# Antibody Fv variants against the polyhydroxyalkanoic acid system protein

Target, the polyhydroxyalkanoic acid system protein: MSVIDVHRAHSLDKAHAREAAETLAQDLSRQFDVNYQWEGDVLRFKRSGVRGQLTIDHNDLHIHLELGMLLRPFKSRIEQEIHSQLDQIIQA

Starting Fv, with the heavy chain (HC) and light chain (LC) each numbered sequentially: VH: QVQLVQSGAEVKKPGASVKVSCKAFGYNLTLYLIHWVRQAPGQGLEWVGWIFWDTGITNYAQKFQGRVTMTRDTSISTAYMELSRLRSDDTAVYYCARSKLFPSANDIWGQGTMVTVSS VL: DIQMTQSPSSVSASVGDRVTIACRASESVGGNLNWYQQRPGKAPQLLIYAKNNLYSGVPSRFSGSGSGTDFTLTINSLQPEDFATYYCQQTYQLPVTFGGGTKLEIK

All structures were predicted, and binding outcomes were computed from them rather than measured.

## 1. HC F52Y

HC F52, in CDR-H2, lay against target F74 and R77. The outcome of HC F52Y was a predicted loss of binding, so the starting Fv remained the working design. The candidate could not be placed reliably on the target. The added hydroxyl may have been costly to bury beside target F74.

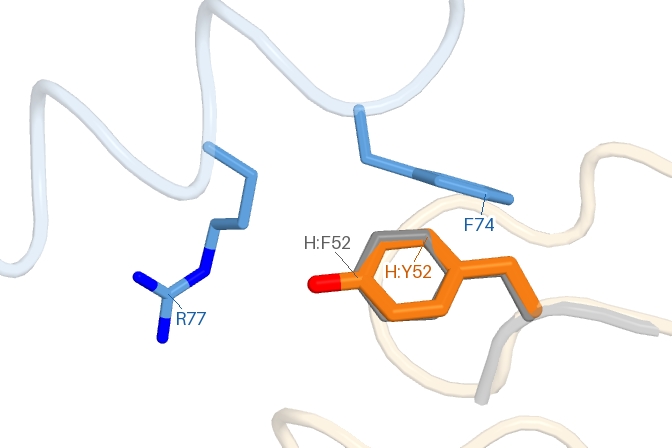
HC F52Y laid onto the earlier design's pose, with the old side chain gray, the new one orange, and target F74 and R77 blue. Throughout, dashed lines are the polar contacts of just the one model drawn; the description keeps to bonds found in a majority of the models.

## 2. HC F52Y and HC P103V

This candidate paired HC F52Y, beside target F74 and R77, with HC P103V in CDR-H3, where the proline rested on target D33. When it came to this pair, predicted binding got worse, and neither edit was kept. No dependable pose emerged. The tyrosine had already been unfavorable alone, leaving the valine's effect unclear.

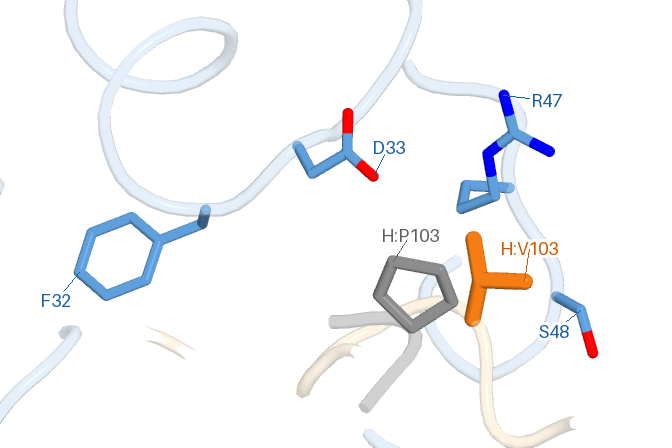
HC P103V with target F32, D33, R47 and S48.

## 3. HC F102L

HC F102, in CDR-H3, contacted target V34, V50 and L71. With HC F102L made, binding was expected to be better, and the candidate became the working design. Leucine sat against target G49, V50 and L71, while HC L31 lost contact with target F32 and HC P103 with target D33. The smaller side chain probably fitted this hydrophobic patch more easily than a rigid ring.

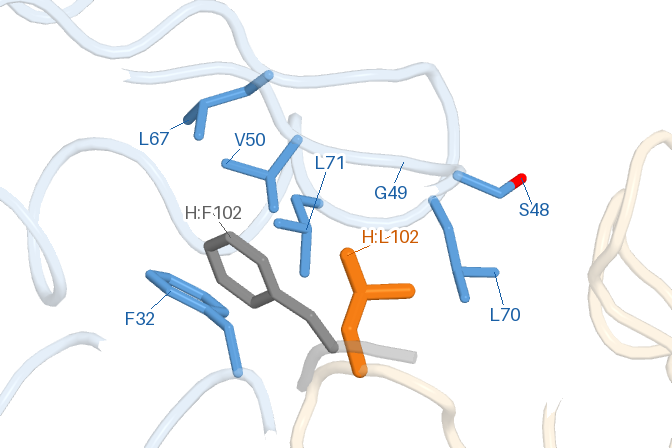
HC F102L among target F32, G49, V50, L70 and L71.

## 4. HC D54Y

HC D54, in CDR-H2, lay alongside target R77 and formed a salt bridge with it. HC D54Y yielded a binder predicted to grip the target far less firmly than the working design, and it was dropped. Its pose was uncertain, but a neutral tyrosine cannot preserve the charge pairing, which likely contributed to the loss.

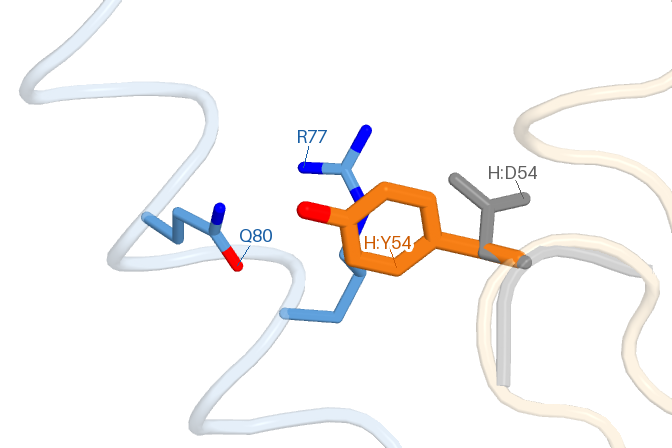
HC D54Y laid onto the earlier design's pose, beside target R77 and Q80.

## 5. LC G31L

LC G31, in CDR-L1, only grazed target S48. The computed outcome of LC G31L was a loss of binding, and glycine stayed. Leucine made fuller contact with target S48, and HC P103 returned to target D33, so the contacts did not explain the result. The loop may have needed glycine's backbone freedom.

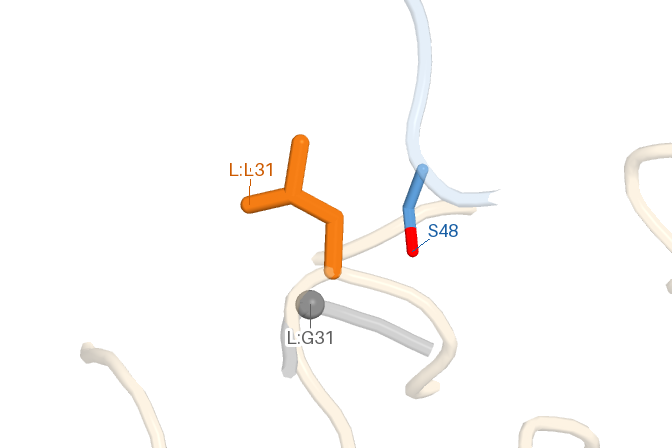
LC G31L beside target S48.

## 6. LC A50E and LC Y92G

LC A50, in CDR-L2, scarcely reached target R47, and LC Y92, in CDR-L3, brushed target L70. When it came to LC A50E with LC Y92G, predicted binding got better, and both entered the working design.

The glutamate formed a salt bridge with target R47. The glycine remained marginal to target L70, from which HC W50 and LC L94 drew away. The new charge pair was the likeliest source of the gain, though neither edit was tried alone.

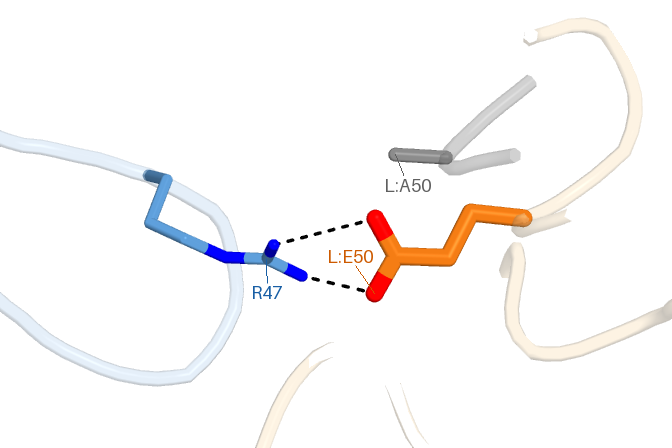
LC A50E beside target R47.

## 7. HC T30S and LC T91A

HC T30, in CDR-H1, made glancing contact with target Q31, R77 and E81, as LC T91, in CDR-L3, did with target L70. With HC T30S and LC T91A made, binding was expected to be better, and both were carried forward.

The serine hydrogen-bonded to target R77, while the alanine stayed peripheral. HC I57 settled onto target P73 and F74, and LC E50 came near the like-charged target D33. The hydrogen bond and added packing may have outweighed that repulsion, but the edits' contributions could not be separated.

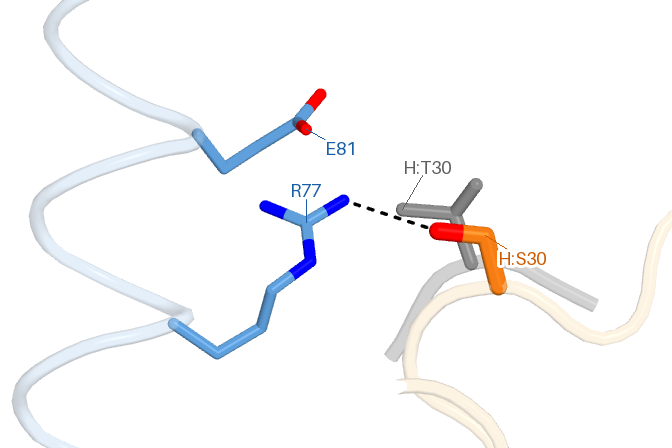
HC T30S with target R77 and E81.

## 8. HC L102F

HC L102 now nestled among target F32, G49, V50 and L71. The reversion HC L102F yielded a binder modelled to grip far less firmly than the working design, so leucine stayed. No reliable pose was found, but the result agreed with candidate 3 in suggesting that the patch accommodated leucine better than an aromatic ring.

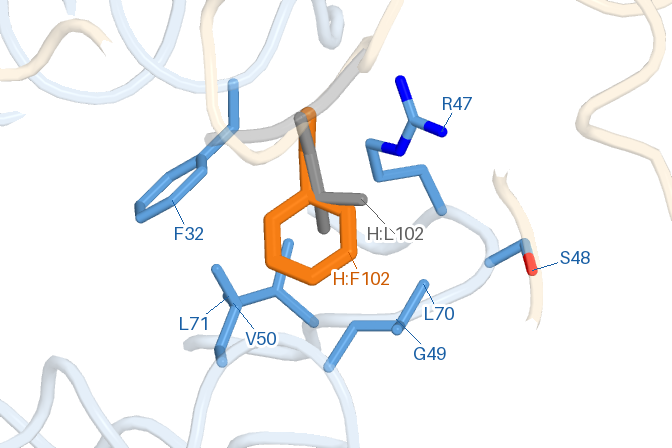
HC L102F laid onto the earlier design's pose, among target F32, G49, V50 and L71.

## 9. HC L101K

HC L101, in CDR-H3, covered target L71, F74 and I78. The outcome of HC L101K was a large predicted loss of binding, and the edit was discarded. The new contacts could not be established. Lysine would probably have had to shed water from its charged tip to occupy this nonpolar helical surface.

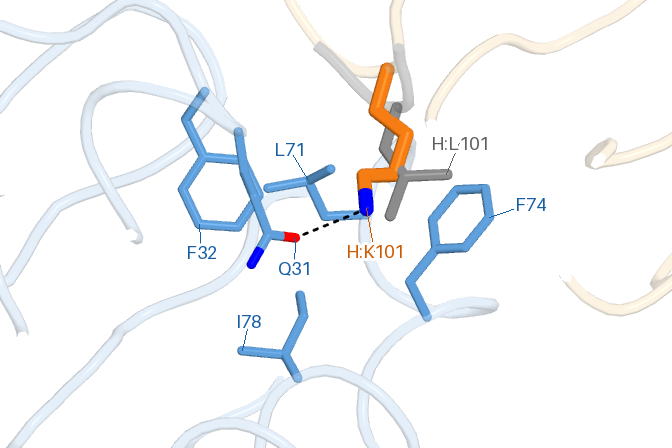
HC L101K with target F32, L71, F74 and I78.

## 10. HC I57Q and LC A91I

HC I57, in CDR-H2, leaned on target P73 and F74, while LC A91 skimmed target L70. When it came to HC I57Q with LC A91I, predicted binding stayed about where it was, and the working design was unchanged.

Both new side chains touched those neighbors only lightly. HC L102 gained target L70, HC L31 lost target R77, and LC E50 was no longer close to target D33. Small gains and losses may have cancelled.

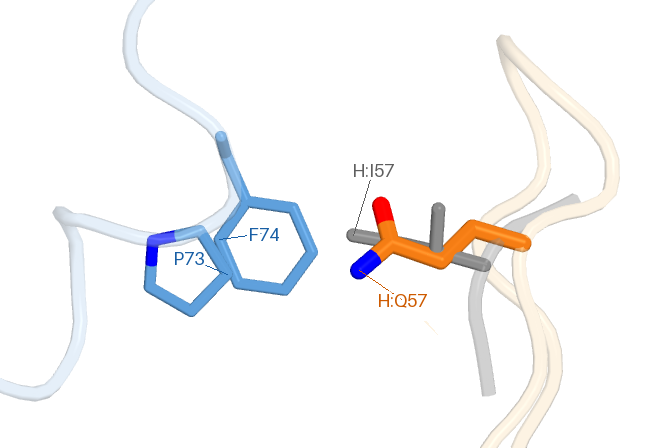
HC I57Q beside target P73 and F74.

## 11. HC L101I and HC L102R

HC L101 contacted target L71, F74 and I78, and HC L102 met target F32, G49, V50 and L71. With HC L101I and HC L102R made, binding was expected to be far poorer, and neither was kept.

Isoleucine retained its predecessor's contacts and added target F32. Arginine hydrogen-bonded to the target backbone at F32, D33 and S48 but lay against the positively charged target R47. LC Y49 also lost its hydrogen bond to target D33. Repulsion and charge burial were plausible causes, although the isoleucine could have contributed.

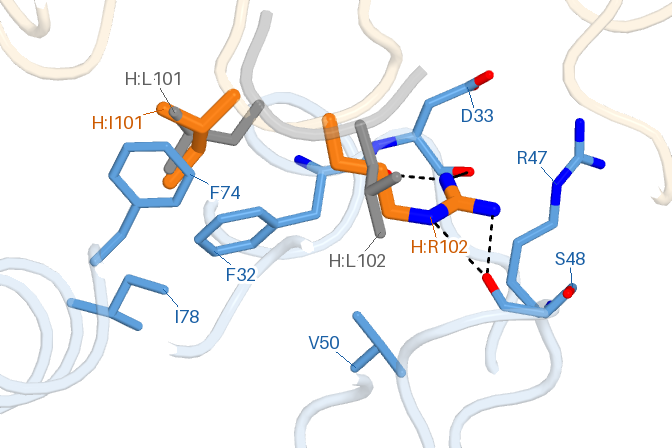
HC L102R and HC L101I with target F32, D33, R47, F74 and I78.

## 12. HC F52W and LC L94F

HC F52 rested on target F74 and R77, and LC L94, in CDR-L3, just reached target L70. HC F52W with LC L94F yielded a binder predicted to grip far less firmly than the working design, and both were dropped.

Tryptophan kept the same partners, and phenylalanine engaged target L70. HC L31 gained target I78, but HC S30 lost its hydrogen bond to target R77, and HC I57 left target P73 and F74. The bulkier tryptophan may have displaced its neighbors, though its effect was not isolated.

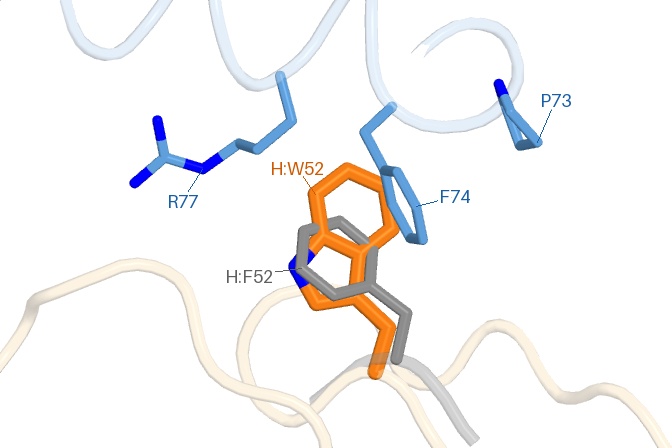
HC F52W with target P73, F74 and R77.

## 13. HC P103R and LC V96L

HC P103 sat against target D33, while LC V96, in CDR-L3, had no lasting contact with the target. The predicted outcome of HC P103R with LC V96L was a loss of binding, and the working design stood.

Arginine formed a salt bridge with target D33, and the leucine remained unengaged. Despite other added contacts, HC L101 lost target L71, HC L102 lost target G49, and HC I57 lost target F74. Removing the proline may have reshaped CDR-H3 at a cost the salt bridge could not repay.

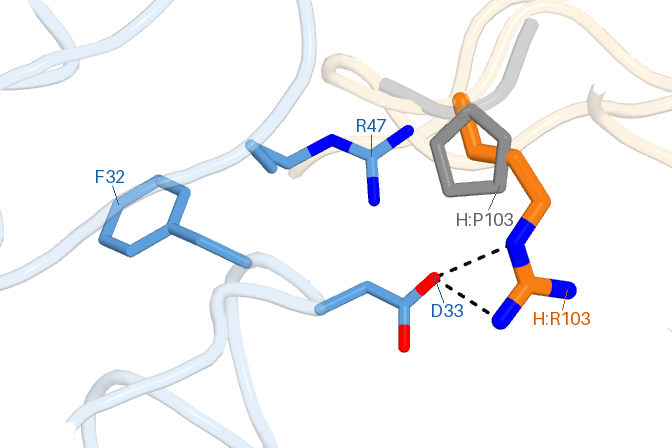
HC P103R with target F32, D33 and R47.

## 14. HC L33F and LC Y49W

HC L33, in CDR-H1, contacted target F74, and the framework residue LC Y49 hydrogen-bonded to target D33. When it came to HC L33F with LC Y49W, computed binding got much worse, and neither was retained.

Both new rings met the same partners, but the hydrogen bond disappeared. HC K100 gained a salt bridge with target D33, and HC L102 reached target R47, so the contacts did not readily explain so large a drop. Crowding by either ring was possible.

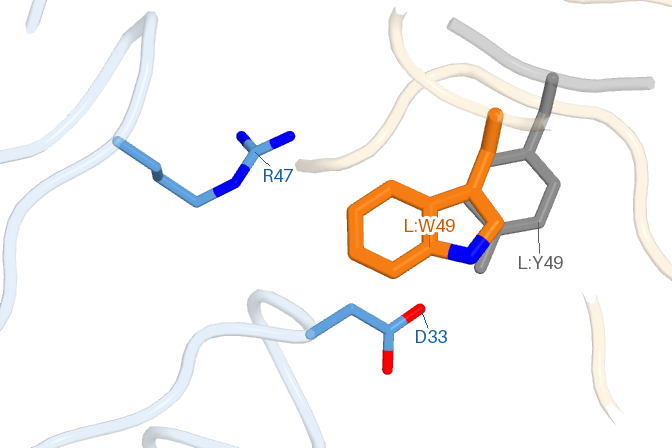
LC Y49W beside target D33 and R47.

## 15. HC I57V and HC L102G

HC I57 lay on target P73 and F74, and HC L102 filled the space by target F32, G49, V50 and L71. With HC I57V and HC L102G made, binding was expected to be poorer, and both were set aside.

Valine only brushed target P73, and glycine made faint contact with target R47, L70 and L71. HC L101 lost target L71, while target D33 exchanged HC P103 and LC Y49 for a salt bridge with HC K100. Shortening both side chains probably left hydrophobic surface uncovered.

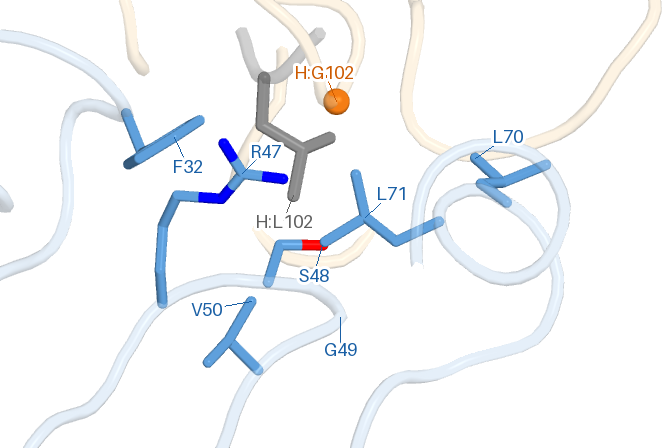
HC L102G among target F32, R47, G49, V50, L70 and L71.

## 16. HC F52W and HC L101Y

HC F52 touched target F74 and R77, and HC L101 touched target L71, F74 and I78. HC F52W with HC L101Y yielded a binder predicted to hold the target far less firmly than the working design, and it was not kept. Its placement was unresolved. Larger rings may have overcrowded the space around target F74, with either or both responsible.

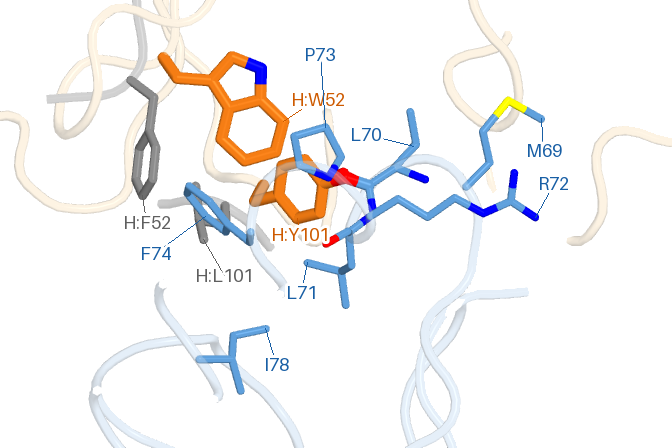
HC L101Y and HC F52W with target L71, P73, F74 and I78.

## The final design

Candidate 7 was the best overall, with predicted binding far better than that of the starting Fv. It carried HC T30S, HC F102L, LC A50E, LC T91A and LC Y92G.

Final sequence: VH: QVQLVQSGAEVKKPGASVKVSCKAFGYNLSLYLIHWVRQAPGQGLEWVGWIFWDTGITNYAQKFQGRVTMTRDTSISTAYMELSRLRSDDTAVYYCARSKLLPSANDIWGQGTMVTVSS VL: DIQMTQSPSSVSASVGDRVTIACRASESVGGNLNWYQQRPGKAPQLLIYEKNNLYSGVPSRFSGSGSGTDFTLTINSLQPEDFATYYCQQAGQLPVTFGGGTKLEIK

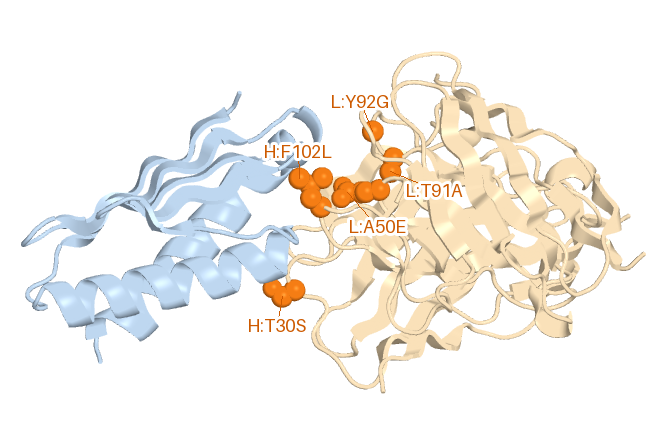
The whole final complex, with the target pale blue, the binder pale orange, and side chains that differ from the start as orange spheres.

## What the target favored

The predictions favored medium-sized hydrophobic side chains at the center of the interface: leucine at HC 101 against target L71, F74 and I78, and leucine at HC 102 against target F32, G49, V50 and L71. HC L33, W50, F52 and I57 completed the cover around target F74, although HC I57 could be replaced in one paired candidate with little predicted change.

Around this core, they favored polar partners for the target's charges. HC D54 and HC S30 held target R77, LC E50 paired with target R47, and LC Y49 hydrogen-bonded to target D33. Of these binder positions, only HC 54 was edited alone. HC K100 added a hydrogen bond to the backbone of target R30.

The predictions argued against positive charge at HC 101 through 103, an aromatic ring or glycine at HC 102, larger rings around target F74, and leucine in place of LC G31, though several of these lessons rested on paired edits. Extra contacts often accompanied weaker predicted binding, so the better course appeared to be preserving the fit of the core and matching the charges at its rim.